# A nanobody against a Clostridium chauvoei HTH-domain protein: G56→P through T54→L

## The starting design and how it sits

The target is an HTH domain-containing protein from Clostridium chauvoei; helix-turn-helix domains are best known for binding DNA. The binder is a nanobody, a single antibody domain that usually reads its target through three loops, CDR1 to CDR3. Every structure and every effect described here is a computed prediction from a structural model, plausible but not tested in the laboratory.

Target sequence: MTGRVLIILRILSDKKIHTLEELSYKSEIPSSTIRRYINSFKDFGVEIESTRGPYGGYILKKFYYM

Starting nanobody: QVQLQESGGGLVQPGGSLRLSCAASGTGFTFVLAGWYRQAPGKERELVASILLTGGTHYAESVEGRFTISRDNVKNTLYLQMNSLKPEDTAMYYCRDIDVPSWGQGTQVTVSS

Backbone model:
Amino acid sequence: MTGRVLIILRILSDKKIHTLEELSYKSEIPSSTIRRYINSFKDFGVEIESTRGPYGGYILKKFYYM
Amino acid sequence: QVQLQESGGGLVQPGGSLRLSCAASGTGFTFVLAGWYRQAPGKERELVASILLTGGTHYAESVEGRFTISRDNVKNTLYLQMNSLKPEDTAMYYCRDIDVPSWGQGTQVTVSS
Repeated sequence: MTGRVLIILRILSDKKIHTLEELSYKSEIPSSTIRRYINSFKDFGVEIESTRGPYGGYILKKFYYM
Repeated sequence: QVQLQESGGGLVQPGGSLRLSCAASGTGFTFVLAGWYRQAPGKERELVASILLTGGTHYAESVEGRFTISRDNVKNTLYLQMNSLKPEDTAMYYCRDIDVPSWGQGTQVTVSS
């Protein structure tokens, strides 16, 4: 659990759009689990935006002092 | 099962300070993405501050510059230092971690003249 959070946030730290498939592949975490973590990140004030469509994904906007 | 226990609340005058503590029960637990939330009567629970294991922090605008979130890795304890307290900070305060799904009892903070 601890490592999964940090891996996902590290991939997102380049502030670029990453698809769910890409996040799953790079982290070796199932897509459903990543989606659950993304929702929880938002609850803790991690600013992640979601974009829809075949080329959509997740982008980290802001989290102070990362 | 990890349980989180809040403490350190109390009654304080405006301008005063309090430090809240959040102790984790159980072995093998580490705060990874953790935060303090508060809920005043009749209002929705709101995030006050959060901290990532690697040191990144976030603060609600209403507490920026007055509150400081921190962790002690040795004691496995999360803290909220609250300075320059105002009546609007009156609420029940709760700690959370991303991997602990349940809420604790909370600790009451009351700021009143």

Residues are numbered straight along each chain, not by an antibody scheme. Both chains have a Y37, so the owner is always stated.

The modelled site on the target is largely greasy. Helix residues V5, L6, L9 and F41 line it, F44 sits in a loop beside them, and the chain's end, Y64-Y65-M66, forms one edge. Polar groups lie around this patch, notably R36, the target's Y37 and D43.

In the starting pose, CDR1 places V32 on T2, V5 and L6, and L33 on F41 and F44. In CDR2, L52 covers L6 and L9, S50 packs on F44 and hydrogen-bonds to its backbone, and H58 rests on G45 and F63. The backbones of G56 and T57 pair with those of Y65 and Y64. In CDR3, I98 is buried among V5, Y37, S40, F41 and F44 of the target, R96 lies on F44, and D99 hydrogen-bonds to the target's Y37 and packs on M1. Two framework residues help: L47 packs on F44, and the binder's Y37 hydrogen-bonds to the backbone of D43.

## G56→P + D97→E

Computed for G56→P + D97→E: tighter binding to the target, by a plain margin, so this variant became the baseline. G56, in CDR2, had offered only its backbone, paired with that of Y65. P56 gave up that hydrogen bond and packed its ring on F63 and Y65 instead. D97, in CDR3, grazed F44, and E97 did no more. Nearby, D99 gained packing on the target's Y37. The likely benefit of proline is a nonpolar surface set against aromatic residues, though the pair was not separated.

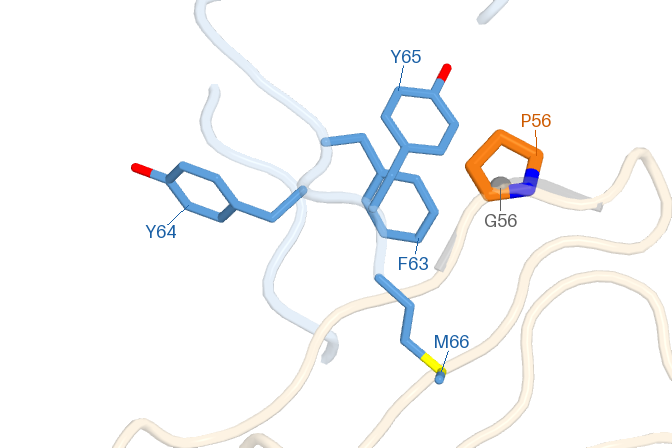
G56→P in close-up, with the old side chain in gray, the new one in orange and the target's F63, Y64, Y65 and M66 in blue. Only one of the repeated predictions is pictured each time, with dashes for its possible hydrogen bonds; the description keeps to bonds found in a majority of the models.

## Y59→L + R96→T

Due to Y59→L + R96→T, the interaction is predicted to be undermined, plainly though not drastically; the baseline stood. Y59, at the end of CDR2, had no lasting contact with the target, and neither did L59. R96, in CDR3, lay on F44, and T96 still did. The contact list therefore does not explain the loss. One possibility is that threonine, being much shorter than arginine, covers less of the F44 ring.

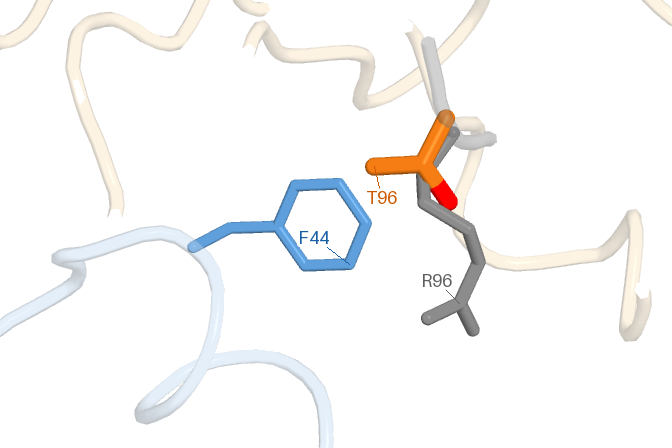
R96→T in close-up, with the target's F44.

## G35→M + Y59→M

According to the structural model, G35→M + Y59→M decreases binding to the target, and by a large margin, so the baseline was kept. G35 sits at the end of CDR1, where it only brushed F44; Y59 again had no steady partner. With both methionines in place, the model no longer settled on a trustworthy binding pose, so no new contacts can be read. A long side chain where glycine had none may simply not fit, but the two replacements were made together.

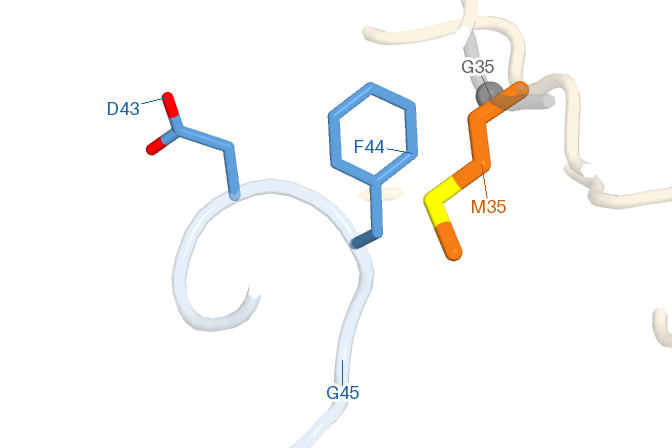
G35→M in close-up, with the target's D43, F44 and G45.

## L33→M + H58→L

L33→M + H58→L was evaluated for its effect on binding to the target, and the predicted call is favorable, by a plain margin. This variant became the baseline. L33, in CDR1, had packed on F41 and F44; M33 kept both and added V5. H58, in CDR2, was by now resting on G45 and Y64, and L58 held the same two residues. The binder's Y37 also gained packing on D43. Both new side chains are nonpolar, which probably suits this greasy site, but their shares of the gain are unknown.

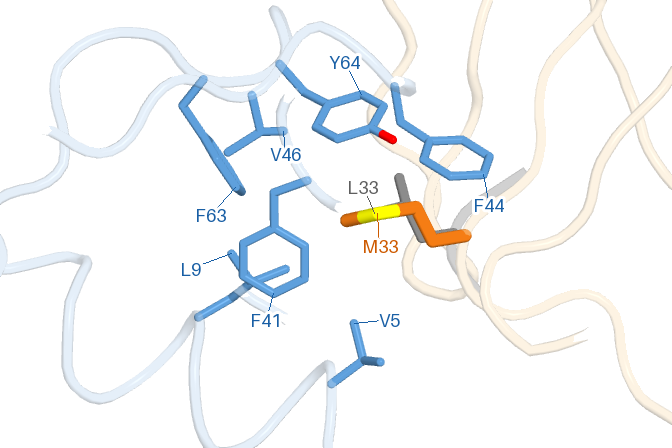
L33→M in close-up, with the target's V5, L9, F41, F44, V46, F63 and Y64.

## P56→R + E97→Y

Introduced into the binder, P56→R + E97→Y gives an affinity that is predicted to be badly compromised, and the baseline was retained. P56 had packed on Y64 and M66. R56 packed on Y65 and M66 and hydrogen-bonded to the backbone of Y65, so locally it seemed well occupied. Y97 lost even the light touch on F44 that E97 had. The damage showed elsewhere: M33 came off V5, L52 came off L6, and S50 lost its hydrogen bond to the backbone of F44. The new bond at position 56 apparently did not pay for those losses, whichever replacement caused them.

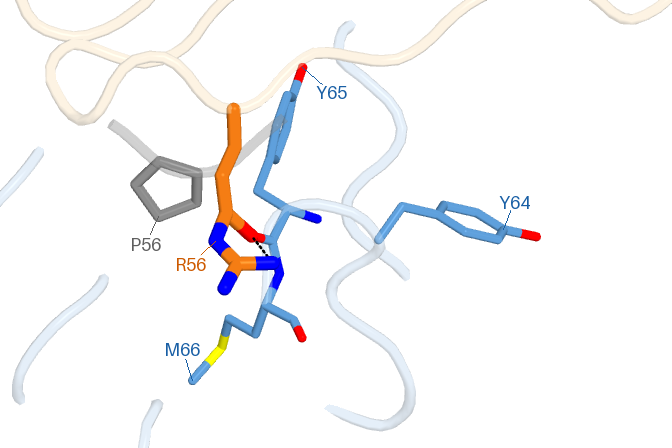
P56→R in close-up, with the target's Y64, Y65 and M66.

## A34→P + L53→K

The modeled complex suggests that A34→P + L53→K, versus the running best, tightens binding to the target, again by a plain margin. It became the baseline. A34, in CDR1, had grazed F44, and P34 made no steady contact. L53, in CDR2, had only skimmed T2 and L6, whereas K53 hydrogen-bonded to the backbone of M1. A plausible reading is that a long polar side chain found a partner at the rim where leucine had little to cover.

The rest of the interface shifted too. V32 moved from V5 to G3 while staying on L6, and M33 added L9 and Y65. The binder's Y37 lost its packing on D43, and S50 exchanged the backbone of F44 for a hydrogen bond to Y65. In this new baseline, T57 pairs backbone to backbone with M66, and D99 forms a salt bridge with R36 as well as its hydrogen bond to the target's Y37.

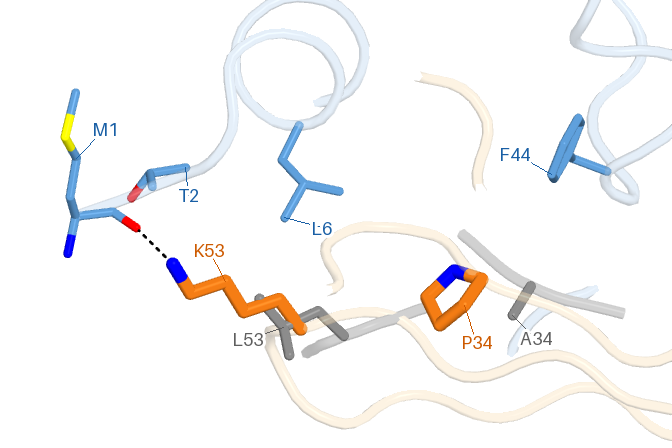
L53→K and A34→P in close-up, with the target's M1, T2, L6 and F44.

## V32→I + D99→Y

Computed for V32→I + D99→Y: much weaker binding to the target, so the baseline was unchanged. V32 had packed on G3 and L6, and D99 had held R36 and the target's Y37. The model found no reliable placement for the variant, leaving the new side chains without readable contacts. Tyrosine carries no negative charge with which to answer R36, a likely part of the problem, although the extra bulk of isoleucine was not tested alone.

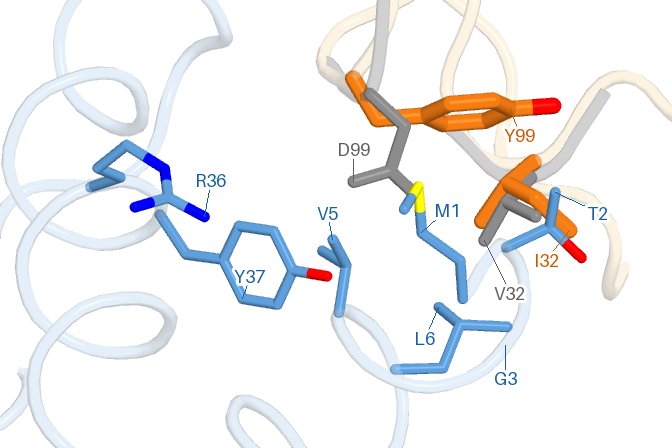
V32→I and D99→Y in close-up, with the target's M1, T2, G3, V5, L6, R36 and Y37.

## S50→R + T57→Y

Due to S50→R + T57→Y, the interaction is predicted to be severely undermined, and the baseline was kept. S50, in CDR2, had hydrogen-bonded to Y65 and packed on it; T57 had joined its backbone to that of M66. Neither arrangement could be traced in the variant, whose pose was too uncertain to interpret. Both replacements are far larger than the originals, so crowding against the end of the target chain is a reasonable suspicion.

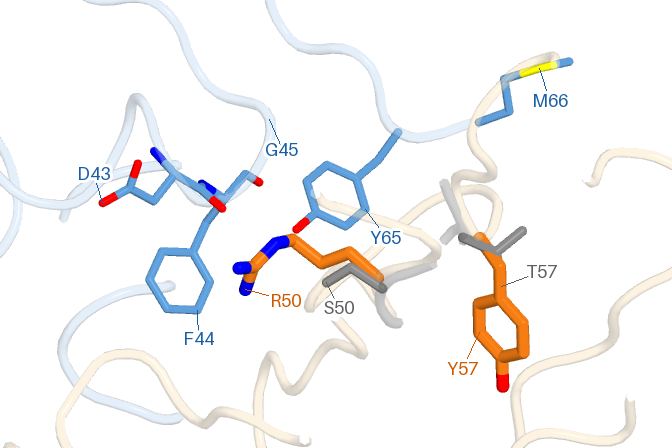
S50→R and T57→Y, with the variant laid onto the earlier design's pose, and the target's D43, F44, G45, Y65 and M66.

## L52→R + D99→Y

According to the structural model, L52→R + D99→Y strongly decreases binding to the target; the baseline held. L52, in CDR2, had packed on L6, F63 and Y65, and D99 had its salt bridge to R36. The variant gave no dependable pose. Arginine would bring charge into a nonpolar contact while tyrosine removed charge from a polar one, and both changes probably work against the chemistry of their surroundings.

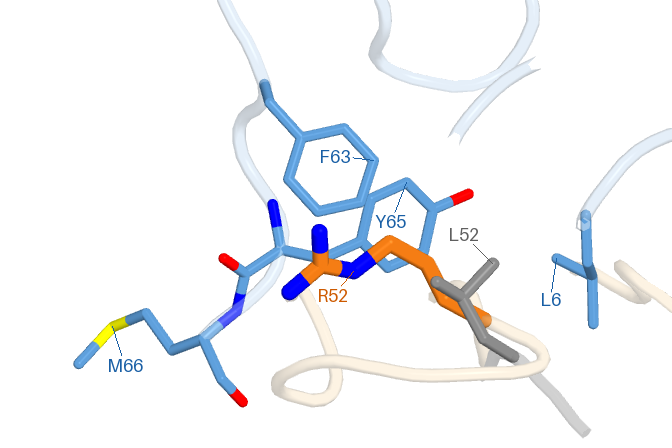
L52→R, with the variant laid onto the earlier design's pose, and the target's L6, F63, Y65 and M66.

## T57→Y + D99→G

T57→Y + D99→G was evaluated for its effect on binding to the target, and the predicted call is strongly unfavorable. The baseline stayed in place. T57 had contributed its backbone pairing with M66, and D99 its links to R36 and the target's Y37. Once more the binding mode could not be assigned with confidence. Glycine has no side chain with which to replace those D99 contacts, which probably hurt, but the bulk of Y57 may have contributed.

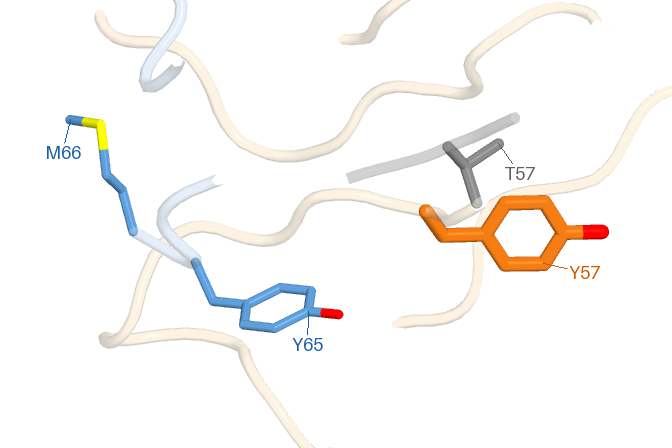
T57→Y in close-up, with the target's Y65 and M66.

## V32→D + I98→N

Introduced into the binder, V32→D + I98→N gives an affinity that is expected to be heavily compromised, so the baseline remained. V32 had covered G3 and L6. I98, the greasy center of CDR3, had packed on V5, Y37, S40, F41 and F44 of the target. The modelled complex lost its definition. Two nonpolar side chains had become polar or charged, a poor match for largely hydrophobic surroundings, though the result does not divide the blame.

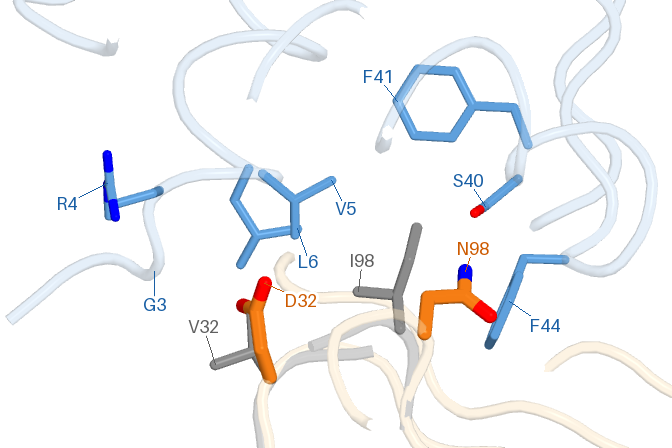
I98→N and V32→D, with the variant laid onto the earlier design's pose, and the target's G3, R4, V5, L6, S40, F41 and F44.

## L58→F + D99→N

The modeled complex suggests that L58→F + D99→N, versus the running best, greatly loosens binding to the target, and the baseline was kept. Here the contacts could be followed. F58 stayed on Y64 and Y65, just as L58 had. N99 kept the hydrogen bond to the target's Y37 and gained one to the backbone of T2, but the salt bridge to R36 was gone, since asparagine is neutral. V32 picked up T2, while M33 left V5 and K53 lost the backbone of M1. The missing charge pair is a likely contributor, not a proven one.

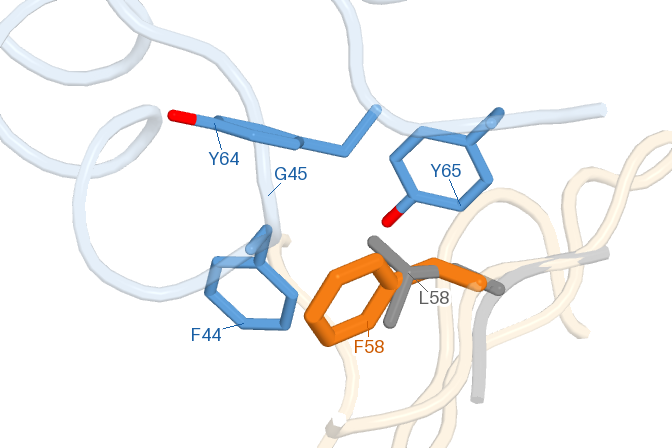
L58→F in close-up, with the target's F44, G45, Y64 and Y65.

## L58→T + D99→E

Computed for L58→T + D99→E: weaker binding to the target, by a plain margin, with the baseline unchanged. On contacts alone this is puzzling. T58 stayed on Y64 and Y65 and added a hydrogen bond to the backbone of Y64. E99 kept the salt bridge to R36 and both its hydrogen bond to, and packing on, the target's Y37. The binder's Y37 even gained packing on D43 and F44. Nothing listed accounts for the loss; threonine's smaller nonpolar surface is one possible factor.

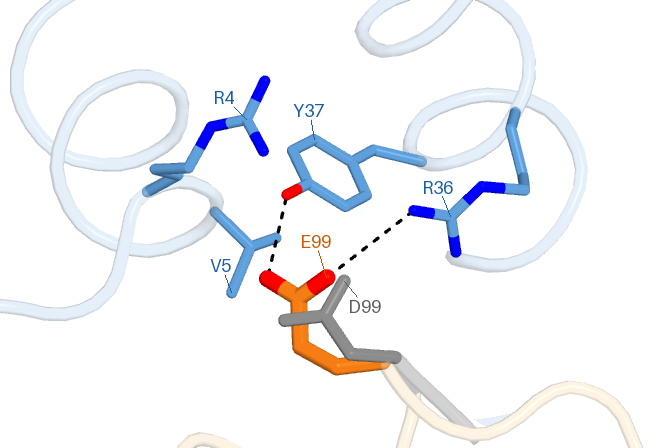
D99→E in close-up, with the target's R4, V5, R36 and Y37.

## T57→S + L58→R

Due to T57→S + L58→R, the interaction is predicted to be undermined by a large margin, and the baseline stood. S57 preserved the backbone pairing with M66. R58 remained on Y64 and Y65, V32 gained T2, and the binder's Y37 gained D43 and F44. The one listed loss was K53's hydrogen bond to the backbone of M1. That seems a small change for so large an effect; placing a charge where leucine had been may add to the cost.

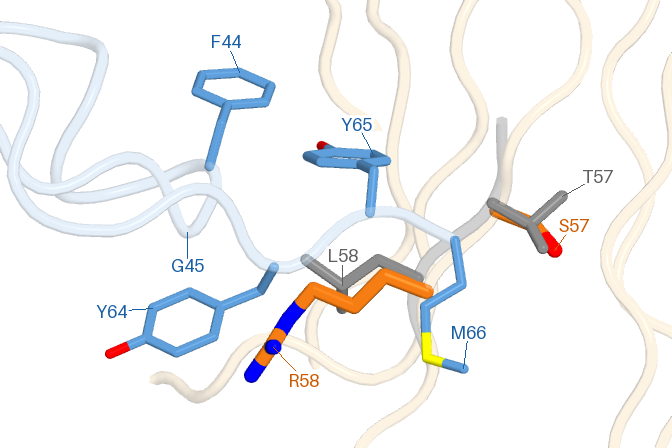
L58→R and T57→S in close-up, with the target's F44, G45, Y64, Y65 and M66.

## L58→H + I98→N

According to the structural model, L58→H + I98→N markedly decreases binding to the target, so the baseline was retained. The first replacement restored the starting design's histidine in place of a leucine packed on Y64 and Y65. The second put a polar amide where I98 had filled its pocket of V5, Y37, S40, F41 and F44. No pose emerged that could be relied on. Loss of nonpolar packing at I98 is a plausible cause, but the histidine came with it.

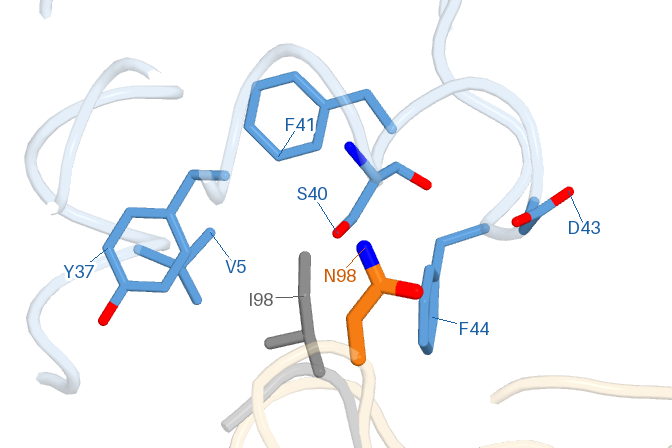
I98→N, with the variant laid onto the earlier design's pose, and the target's V5, Y37, S40, F41, D43 and F44.

## I51→Q + L58→V

I51→Q + L58→V was evaluated for its effect on binding to the target, and the predicted call is strongly unfavorable; the baseline did not change. I51, in CDR2, had only skimmed Y65, while L58 had packed on Y64 and Y65. The variant's pose was not defined well enough to show what Q51 or V58 did. Valine is nonpolar like leucine but shorter, so it may reach the tyrosines less well. The polar Q51 is an equally open suspect.

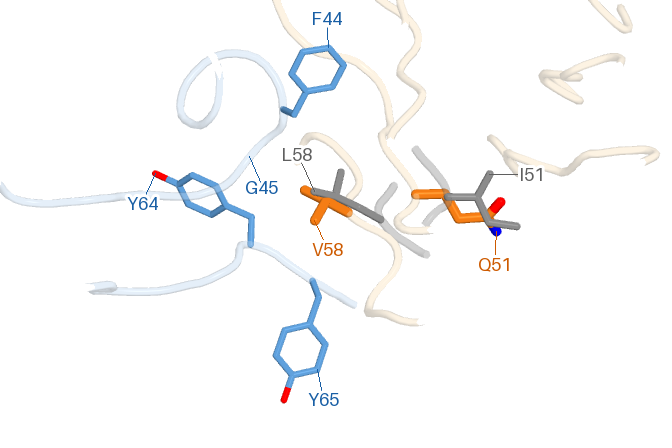
L58→V and I51→Q in close-up, with the target's F44, G45, Y64 and Y65.

## S50→Y + T54→L

Introduced into the binder, S50→Y + T54→L gives an affinity that is predicted to be greatly compromised, and the baseline was carried through. S50 had hydrogen-bonded to Y65 and packed on it, and T54 had lightly touched L6. The model could not place the variant convincingly. Tyrosine is much bulkier than serine and may not fit beside Y65, though T54→L could also have played a part.

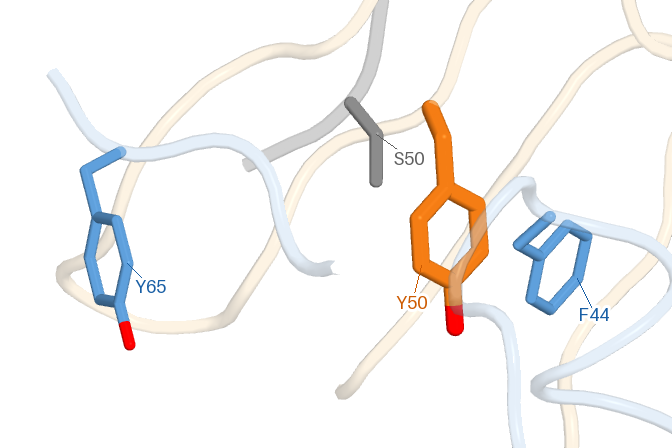
S50→Y in close-up, with the target's F44 and Y65.

## The design that came out ahead

The overall best was the variant completed by A34→P + L53→K. It also carries G56→P, D97→E, L33→M and H58→L, and it is predicted to bind far better than the starting design, with a confidently modelled interface.

Final nanobody: QVQLQESGGGLVQPGGSLRLSCAASGTGFTFVMPGWYRQAPGKERELVASILKTGPTLYAESVEGRFTISRDNVKNTLYLQMNSLKPEDTAMYYCREIDVPSWGQGTQVTVSS

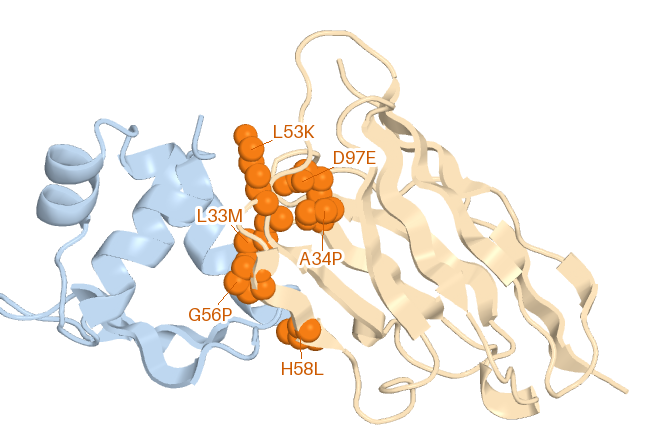
The whole final complex, with the target in pale blue, the binder in pale orange and the side chains that differ from the start as orange spheres.

## What this target wants from a binder

The predictions favor a nonpolar core with a few well-placed polar contacts around it. At position 98, isoleucine fills the space among V5, Y37, S40, F41 and F44 of the target; both variants with asparagine there fared far worse, each alongside another replacement. Methionine at 33 and leucine at 52 suit the same greasy surface, and V32 adds cover on G3 and L6.

Position 58 favors leucine against Y64 and Y65. Phenylalanine, threonine, arginine, histidine and valine all accompanied losses, so keeping the contact is evidently not enough, although none was tested alone. Proline at 56 appeared in a gain, and arginine there in a large loss.

Among the polar positions, D99 is the one to protect. It meets R36 and the target's Y37, and tyrosine, glycine, asparagine and even glutamate all came with weaker predicted binding. Lysine at 53 can reach the backbone of M1. Serine at 50 suits the space beside Y65, where arginine and tyrosine went with large losses, and T57 is best left small enough to keep its backbone pairing with M66, though serine there did not rescue its variant.

The predictions advise against bulk at positions 35, 50 and 57, and against polar or charged groups in the nonpolar core. Because the replacements came in pairs, these are well-grounded suspicions about single positions, not settled rules.